# Tuning a helical minibinder against a Selenomonas phosphotransferase

The starting design is a 68-residue minibinder that lays its third helix across the target, with support from its second. The target is protein-N(Pi)-phosphohistidine--sugar phosphotransferase from Selenomonas, possibly just one domain of it.

Target sequence: MKYSVTFTAIGNFALDLLKNRRSLIIFDKDVHYSYEDVVVSHTKGALNADICAGDRLTIAERTYTVSGVGADANVNLRESGHVTLHFVEEGSEAIVQPGEILLVGSGLPRVMVGDTLTIA

Starting binder: MSRAERLRELIREYEEKEREGKEDEAEEILPQINDYFPDVMRNSKDPEERKEMLSIFHDFVMSQQSRN

Here is the predicted structure of the unmutated complex.
Amino acid sequence: MKYSVTFTAIGNFALDLLKNRRSLIIFDKDVHYSYEDVVVSHTKGALNADICAGDRLTIAERTYTVSGVGADANVNLRESGHVTLHFVEEGSEAIVQPGEILLVGSGLPRVMVGDTLTIA
Amino acid sequence: MSRAERLRELIREYEEKEREGKEDEAEEILPQINDYFPDVMRNSKDPEERKEMLSIFHDFVMSQQSRN
Repeated sequence: MKYSVTFTAIGNFALDLLKNRRSLIIFDKDVHYSYEDVVVSHTKGALNADICAGDRLTIAERTYTVSGVGADANVNLRESGHVTLHFVEEGSEAIVQPGEILLVGSGLPRVMVGDTLTIA
Repeated sequence: MSRAERLRELIREYEEKEREGKEDEAEEILPQINDYFPDVMRNSKDPEERKEMLSIFHDFVMSQQSRN
């Protein structure tokens, strides 16, 4: 288990962003940030090891494979629980952005307060 | 000017002030961006406008993340 957190709040337009851009922006609930309307807040987590391609990310009942890790993703996760999860299809030519983790899997996750996010 | 174009203009002004080193002026614009986006989203019934607003704001937020 590299990372394990629980969703605590969902910004008013975070799920619209997930649906329209396939992006889920997460942030530690104890860190102050300006974009609360498009962010899902979560409990503070400890990053026990760096996230790498091939890792498995699970949100509630859905599991995704990490296909790319942005240059700033691990530092941001460790410092503020801050990363953008971008959900792509297998074979995607998407280029990972610095604060992003690319995830391959079937469909988009259900995101609810109380659901867990784990990375192993 | 569409509401999406207005959001783009606010973001452009913010980015210009940052490039010019005018931190106080940039800090005055940032709340305008962060208030305008949700205001349009709450009031818009046009699916294409909503998609464009989401795209613009997403790109803005991503640009702020990559500046770490």

Nothing here has been assayed, so all structures and effects on binding are model predictions.

On helix 2, binder F37 and M41 rest on target V38 and F13, respectively. On helix 3, binder F57, F60, V61 and Q64 gather around target Y35, while binder L54 and H58 cover target L17. Salt bridges join binder R50 to target D16 and binder D59 to target R21, and binder M62 and Q65 reach target T84.

## F37→L/L54→E/F57→I/V61→F

This candidate is flagged for a large drop in predicted affinity. The model cannot place it reliably, so its contacts are unknown. All four original side chains make nonpolar contacts, and a glutamate at binder position 54 would sit near target D16, where repulsion is plausible. The starting design stays.

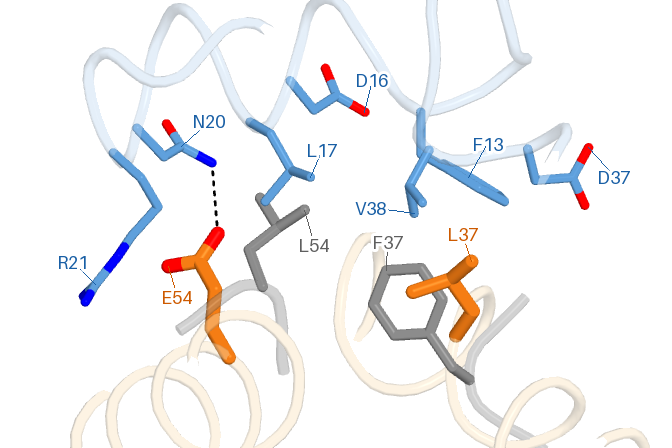
Binder L54→E and F37→L near target F13, D16, L17 and V38, with old side chains gray, new ones orange and target residues blue. In every panel, a dashed line is a polar contact in that particular model; the text follows the consensus of the predictions, so the two can differ.

## K51→H/M62→Y/Q64→L/Q65→K

Given these substitutions, the model expects greatly diminished binding, and they are dropped. No trustworthy pose emerges. Originally, binder Q65 hydrogen-bonds to target H82 and T84, and binder M62 lies against target T84, Q97 and E100. A charged lysine and a rigid ring may fit there poorly, though neither is tested alone.

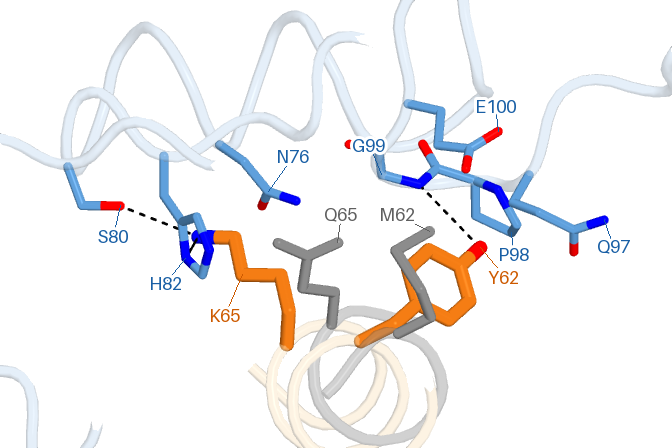
Binder Q65→K and M62→Y near target H82, Q97 and E100.

## L30→E/P31→R/P38→R/S55→D

This set makes predicted binding stronger. Binder S55 already hydrogen-bonds to target R21, but aspartate offers a salt bridge along with a backbone hydrogen bond. Binder R38 pairs with target D37, which the proline only grazes. Binder E30 gains a hydrogen bond to target Y35, while position 31 still has no steady partner.

Matching the target's charges probably helps, and removing prolines may steady helix 2. All four substitutions carry forward into the best design so far.

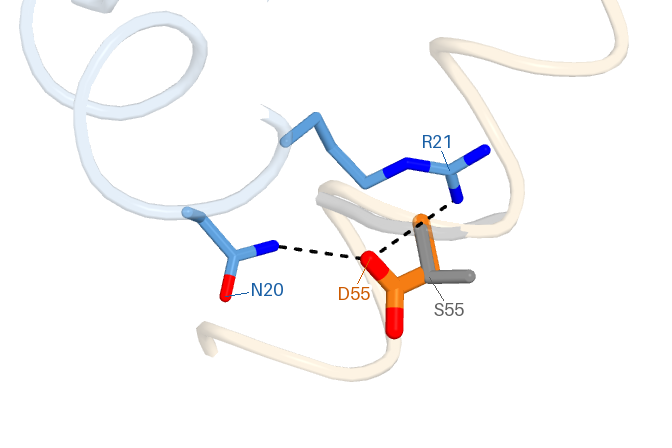
Binder S55→D beside target N20 and R21.

## N34→Y/K51→S/F57→W/H58→Y

The computed verdict on this variant is a severely impaired binder, so it is set aside. Binder W57 keeps target V38 but trades target Y35 for I25. Binder positions 30, 34 and 60 also let go of that tyrosine. Binder Y58 reaches target T84 and E100, yet the larger rings together may disturb more than they add.

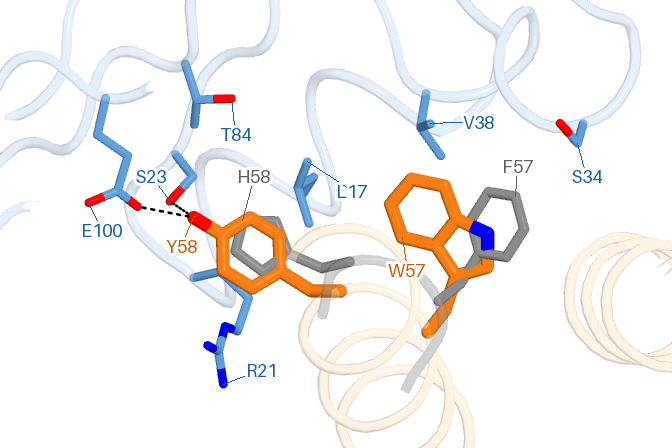
Binder H58→Y and F57→W among target L17, R21, S23, V38 and E100.

## E30→L/R38→P/D55→S/Q65→L

Predicted affinity goes down here, and the best design so far stands. Three substitutions restore starting residues, removing the salt bridges from binder 38 and 55 and the hydrogen bond from binder 30. Binder L65 exchanges glutamine's hydrogen bonds for contact with target F27, Y35 and H82. The result fits a role for the charge pairs, but leaves the leucine's own effect open.

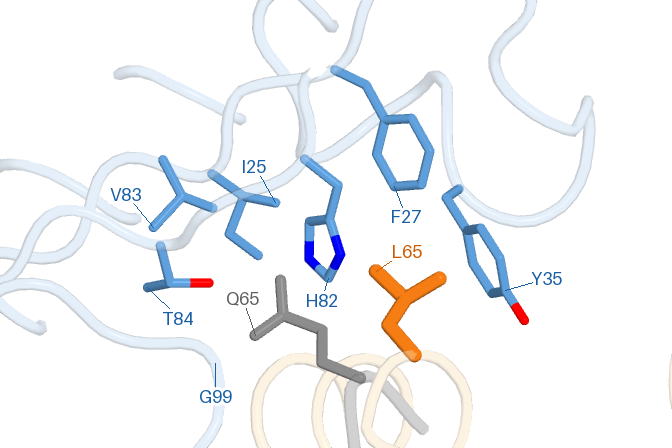
Binder Q65→L near target F27, Y35, H82 and T84.

## A4→P/N34→V/D59→E/M62→Q

With these changes, the model expects much poorer binding, and none is kept. Binder E59 has the same charge as aspartate but loses the salt bridge to target R21, suggesting that length matters. Binder Q62 replaces methionine's packing with a hydrogen bond to target E100, and position 34 moves from target Y35 to S34. Binder P4 has no steady target contact, though proline could strain helix 1.

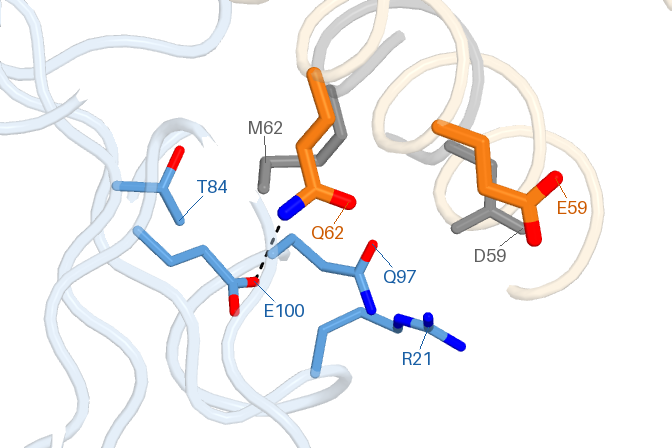
Binder M62→Q and D59→E with target R21, T84, Q97 and E100.

## M41→H/F57→I/H58→Y/Q65→N

These substitutions make modelled binding far weaker and are discarded. Without a dependable pose, only the old contacts offer clues. Binder M41 covers target F13, and binder F57 spans target Y35 and V38, so a more polar residue at one and a smaller one at the other could erode the hydrophobic interface.

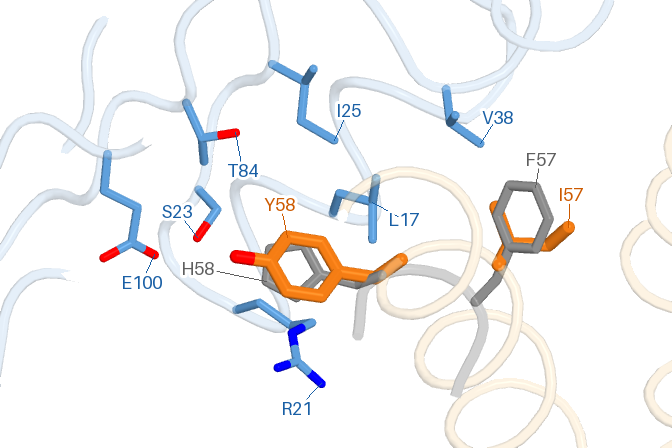
Binder H58→Y and F57→I near target L17, R21, S23 and V38.

## F37→L/F60→Y/Q64→D/N68→H

The affinity prediction falls sharply for this candidate, which goes no further. Binder F37 covers target F13 and V38, whereas leucine only brushes the valine. Binder Y60 loses target Y35, and binder H68 gives up a hydrogen bond to target N76. A new hydrogen bond from binder D64 to target Y35 apparently cannot make up for the thinner packing.

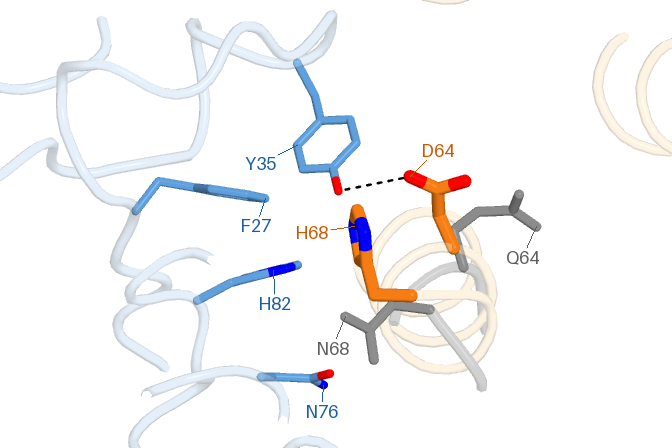
Binder N68→H and Q64→D near target F27, Y35, N76 and H82.

## E30→L/H58→F/V61→I/M62→Q

Given this combination, the model expects diminished binding, so nothing carries forward. Binder F58 adds contact with target I25 and T84 but cannot make histidine's hydrogen bonds to target R21 and S23. Binder I61 stays on target Y35, while binder L30 loses the hydrogen bond to it, and binder Q62 leaves target T84. With gains and losses mixed, no single substitution can be blamed.

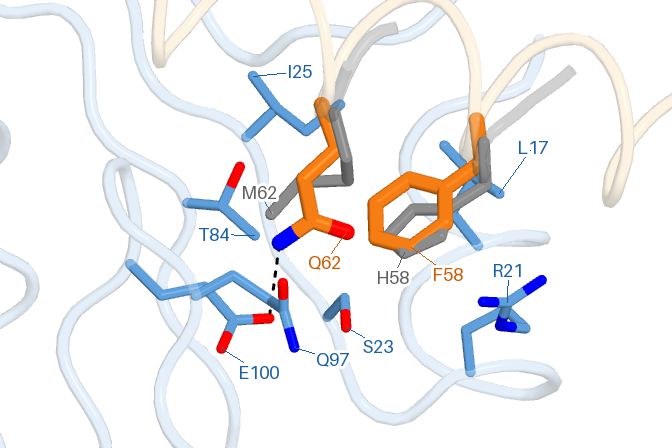
Binder H58→F and M62→Q among target L17, R21, I25, T84 and E100.

## E30→F/L54→S/H58→Y/M62→V

This set weakens predicted binding a great deal and is rejected. Binder L54 sits against target D16 and L17, but serine hardly reaches the surface. Binder Y58 also leaves target L17, and binder V62 retains only target Q97. Uncovering the target's leucine is one plausible cost.

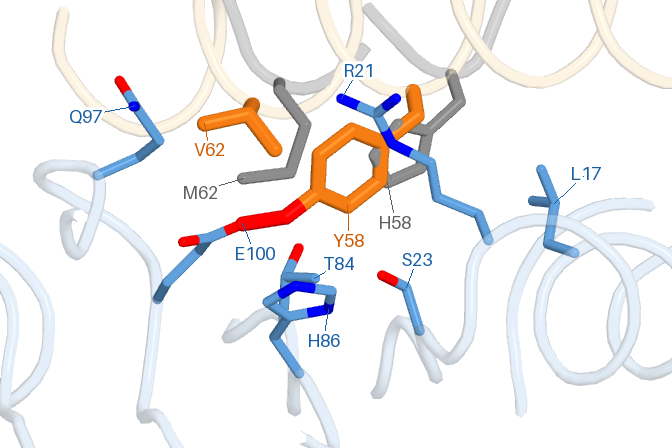
Binder H58→Y and M62→V near target L17, R21, Q97 and E100.

## R38→N/M41→N/F60→Y/N68→Q

The model judges this variant an impaired binder, leaving the best design so far unchanged. Binder N38 still touches target D37 but has no charge for a salt bridge. Binder N41 offers target F13 a polar amide, probably a poorer partner than methionine. Binder Y60 only skims target Y35, and binder Q68 loses target N76.

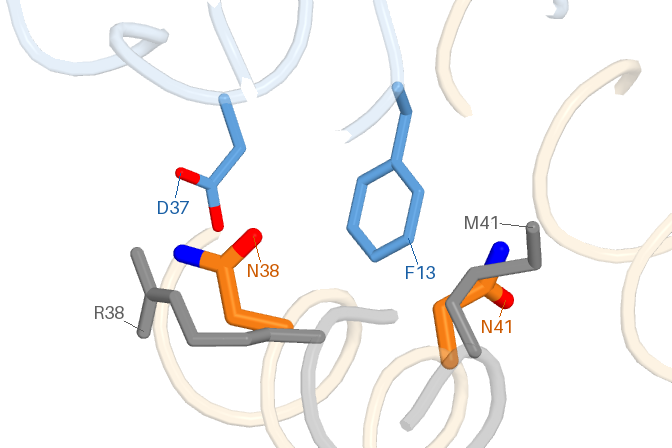
Binder R38→N and M41→N beside target F13 and D37.

## K51→R/L54→E/D59→T/V61→L

Computed affinity is far down for this candidate, and it is dropped. There is no reliable pose to inspect. Threonine removes the charge that binder D59 presents to target R21, and binder E54 again brings an acid toward target D16, so mismatched charges are a reasonable guess.

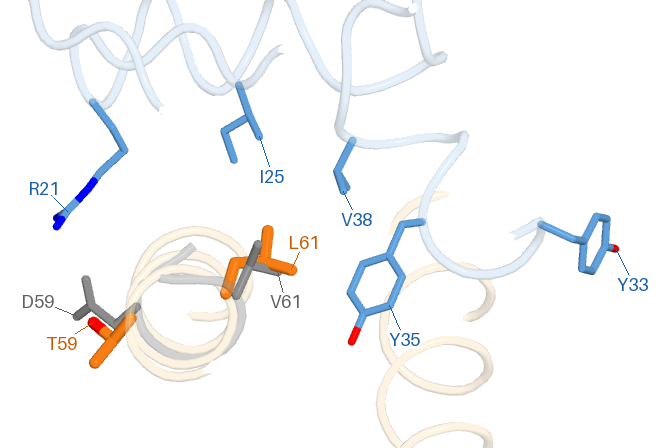
Binder V61→L and D59→T near target R21, I25 and Y35.

## M41→F/R50→K/L54→N/D55→W

From these substitutions the model expects greatly reduced binding, and none survives. The placement is again uncertain. Tryptophan cannot reproduce the salt bridge from binder D55 to target R21, and asparagine at binder 54 removes a hydrophobic partner for target L17. Either could contribute, as could the other two changes.

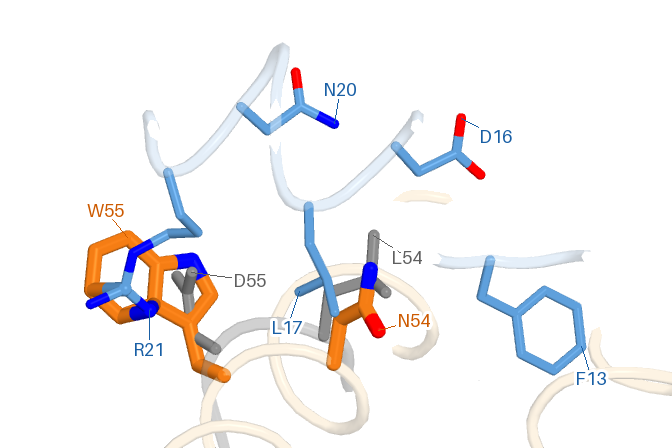
Binder L54→N and D55→W near target D16, L17, N20 and R21.

## E30→L/R31→D/D59→E/Q64→E

These changes make predicted binding much weaker and are not adopted. Binder E59 again fails to hold target R21, and binder L30 swaps a hydrogen bond to target Y35 for contact with target S34. Binder D31 only grazes target Y33 and S34. Binder E64 gains a hydrogen bond to target Y35, seemingly too little to compensate.

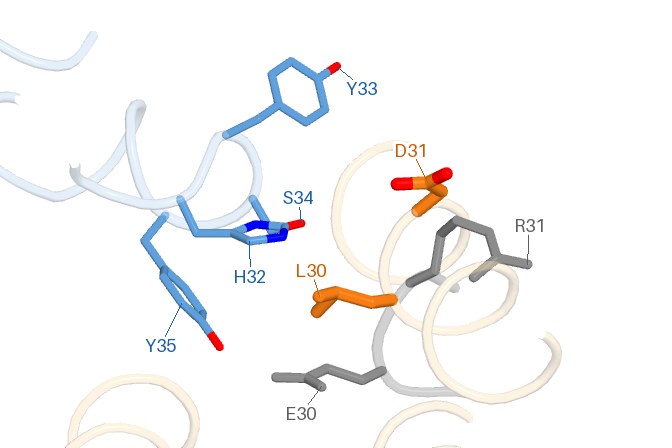
Binder E30→L and R31→D along target H32, Y33, S34 and Y35.

## N34→V/H58→F/F60→W/Q65→L

The predicted verdict on this variant is an improved binder, and it becomes the best design so far. The binder shifts on the target. Binder F58 gives up histidine's hydrogen bonds and settles among target F13, D16, L17, R21 and V38. Binder L65 leaves target N76, H82 and T84 for target I25 and Y35. Binder V34 and W60 both meet target S34, with the valine also on target Y33.

Better burial of nonpolar surface probably outweighs the lost hydrogen bonds. Binder V34, F58 and L65 each appear in an earlier losing candidate, so their value may depend on their neighbours and on this pose.

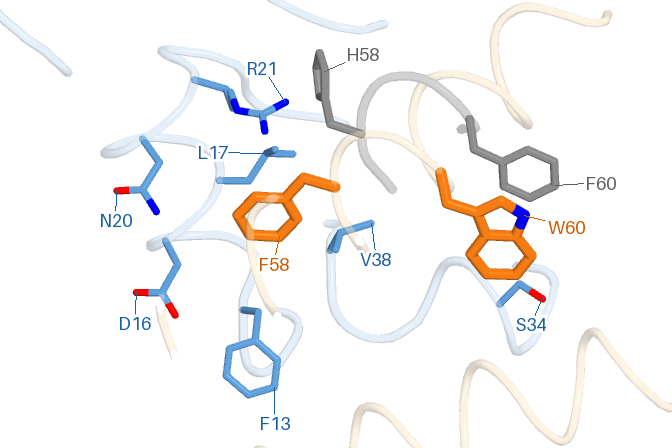
Binder H58→F and F60→W among target F13, L17, R21, S34 and V38.

## R31→A/D39→H/F58→Y/D59→E

Predicted affinity drops with this set, so it is not kept. Binder Y58 leaves target F13 and V38 for target S23 and I25, perhaps because its hydroxyl suits the nonpolar site poorly. Binder A31 loses the packing and backbone hydrogen bond with target Y33, and binder E59 loses the salt bridge to target R21. Binder position 39 has no steady contact either way.

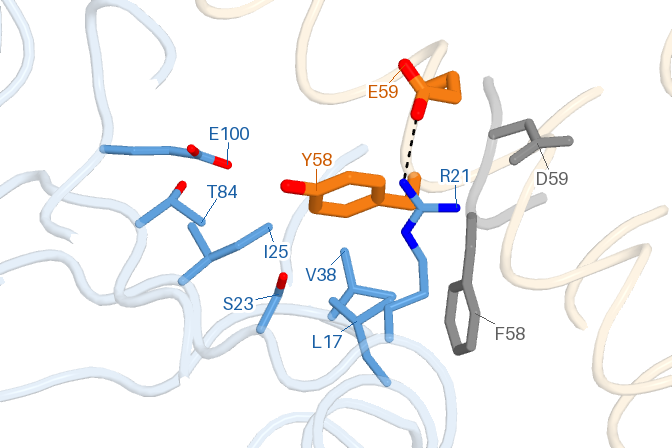
Binder F58→Y and D59→E near target L17, R21, S23, I25 and V38.

## What this target wants from a binder

The best design overall carries L30→E/P31→R/N34→V/P38→R/S55→D/H58→F/F60→W/Q65→L. It is predicted to bind far better than the start, with a confidently modelled interface.

Final binder: MSRAERLRELIREYEEKEREGKEDEAEEIERQIVDYFRDVMRNSKDPEERKEMLDIFFDWVMSQLSRN

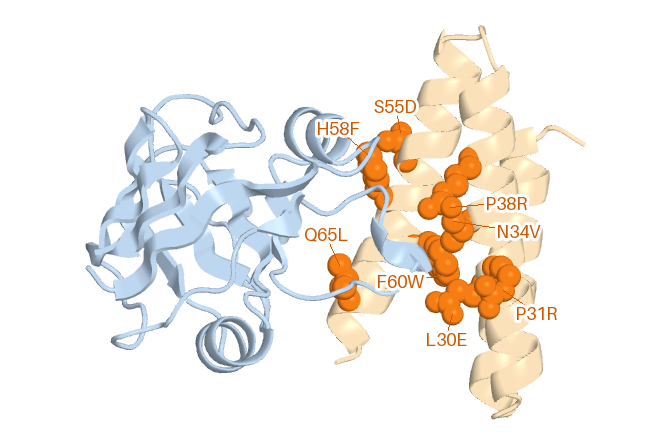
The whole final complex, with the target pale blue, the binder pale orange and side chains that differ from the start as orange spheres.

The predictions favor a hydrophobic centre. Binder F37, M41, L54 and F58 cover target F13, binder F57 and F58 meet target V38, and binder M62 and L65 cover target I25. Alongside, binder Q64 and L65 rest on target Y35, while binder E30, R31, V34 and W60 line target H32 to S34. The predictions also favor complementary charges, with short acids at binder 55 and 59 facing target R21 and arginine at binder 38 facing target E36 and D37.

On the binder, they argue against polar residues at 54, leucine at 37, tyrosine at 58 or 60, glutamate at 59, and the replacements tried for M41, F57, M62 and Q64. Every substitution comes in a group, so these are recurring patterns, and the best-supported choice is to keep each favorable set together.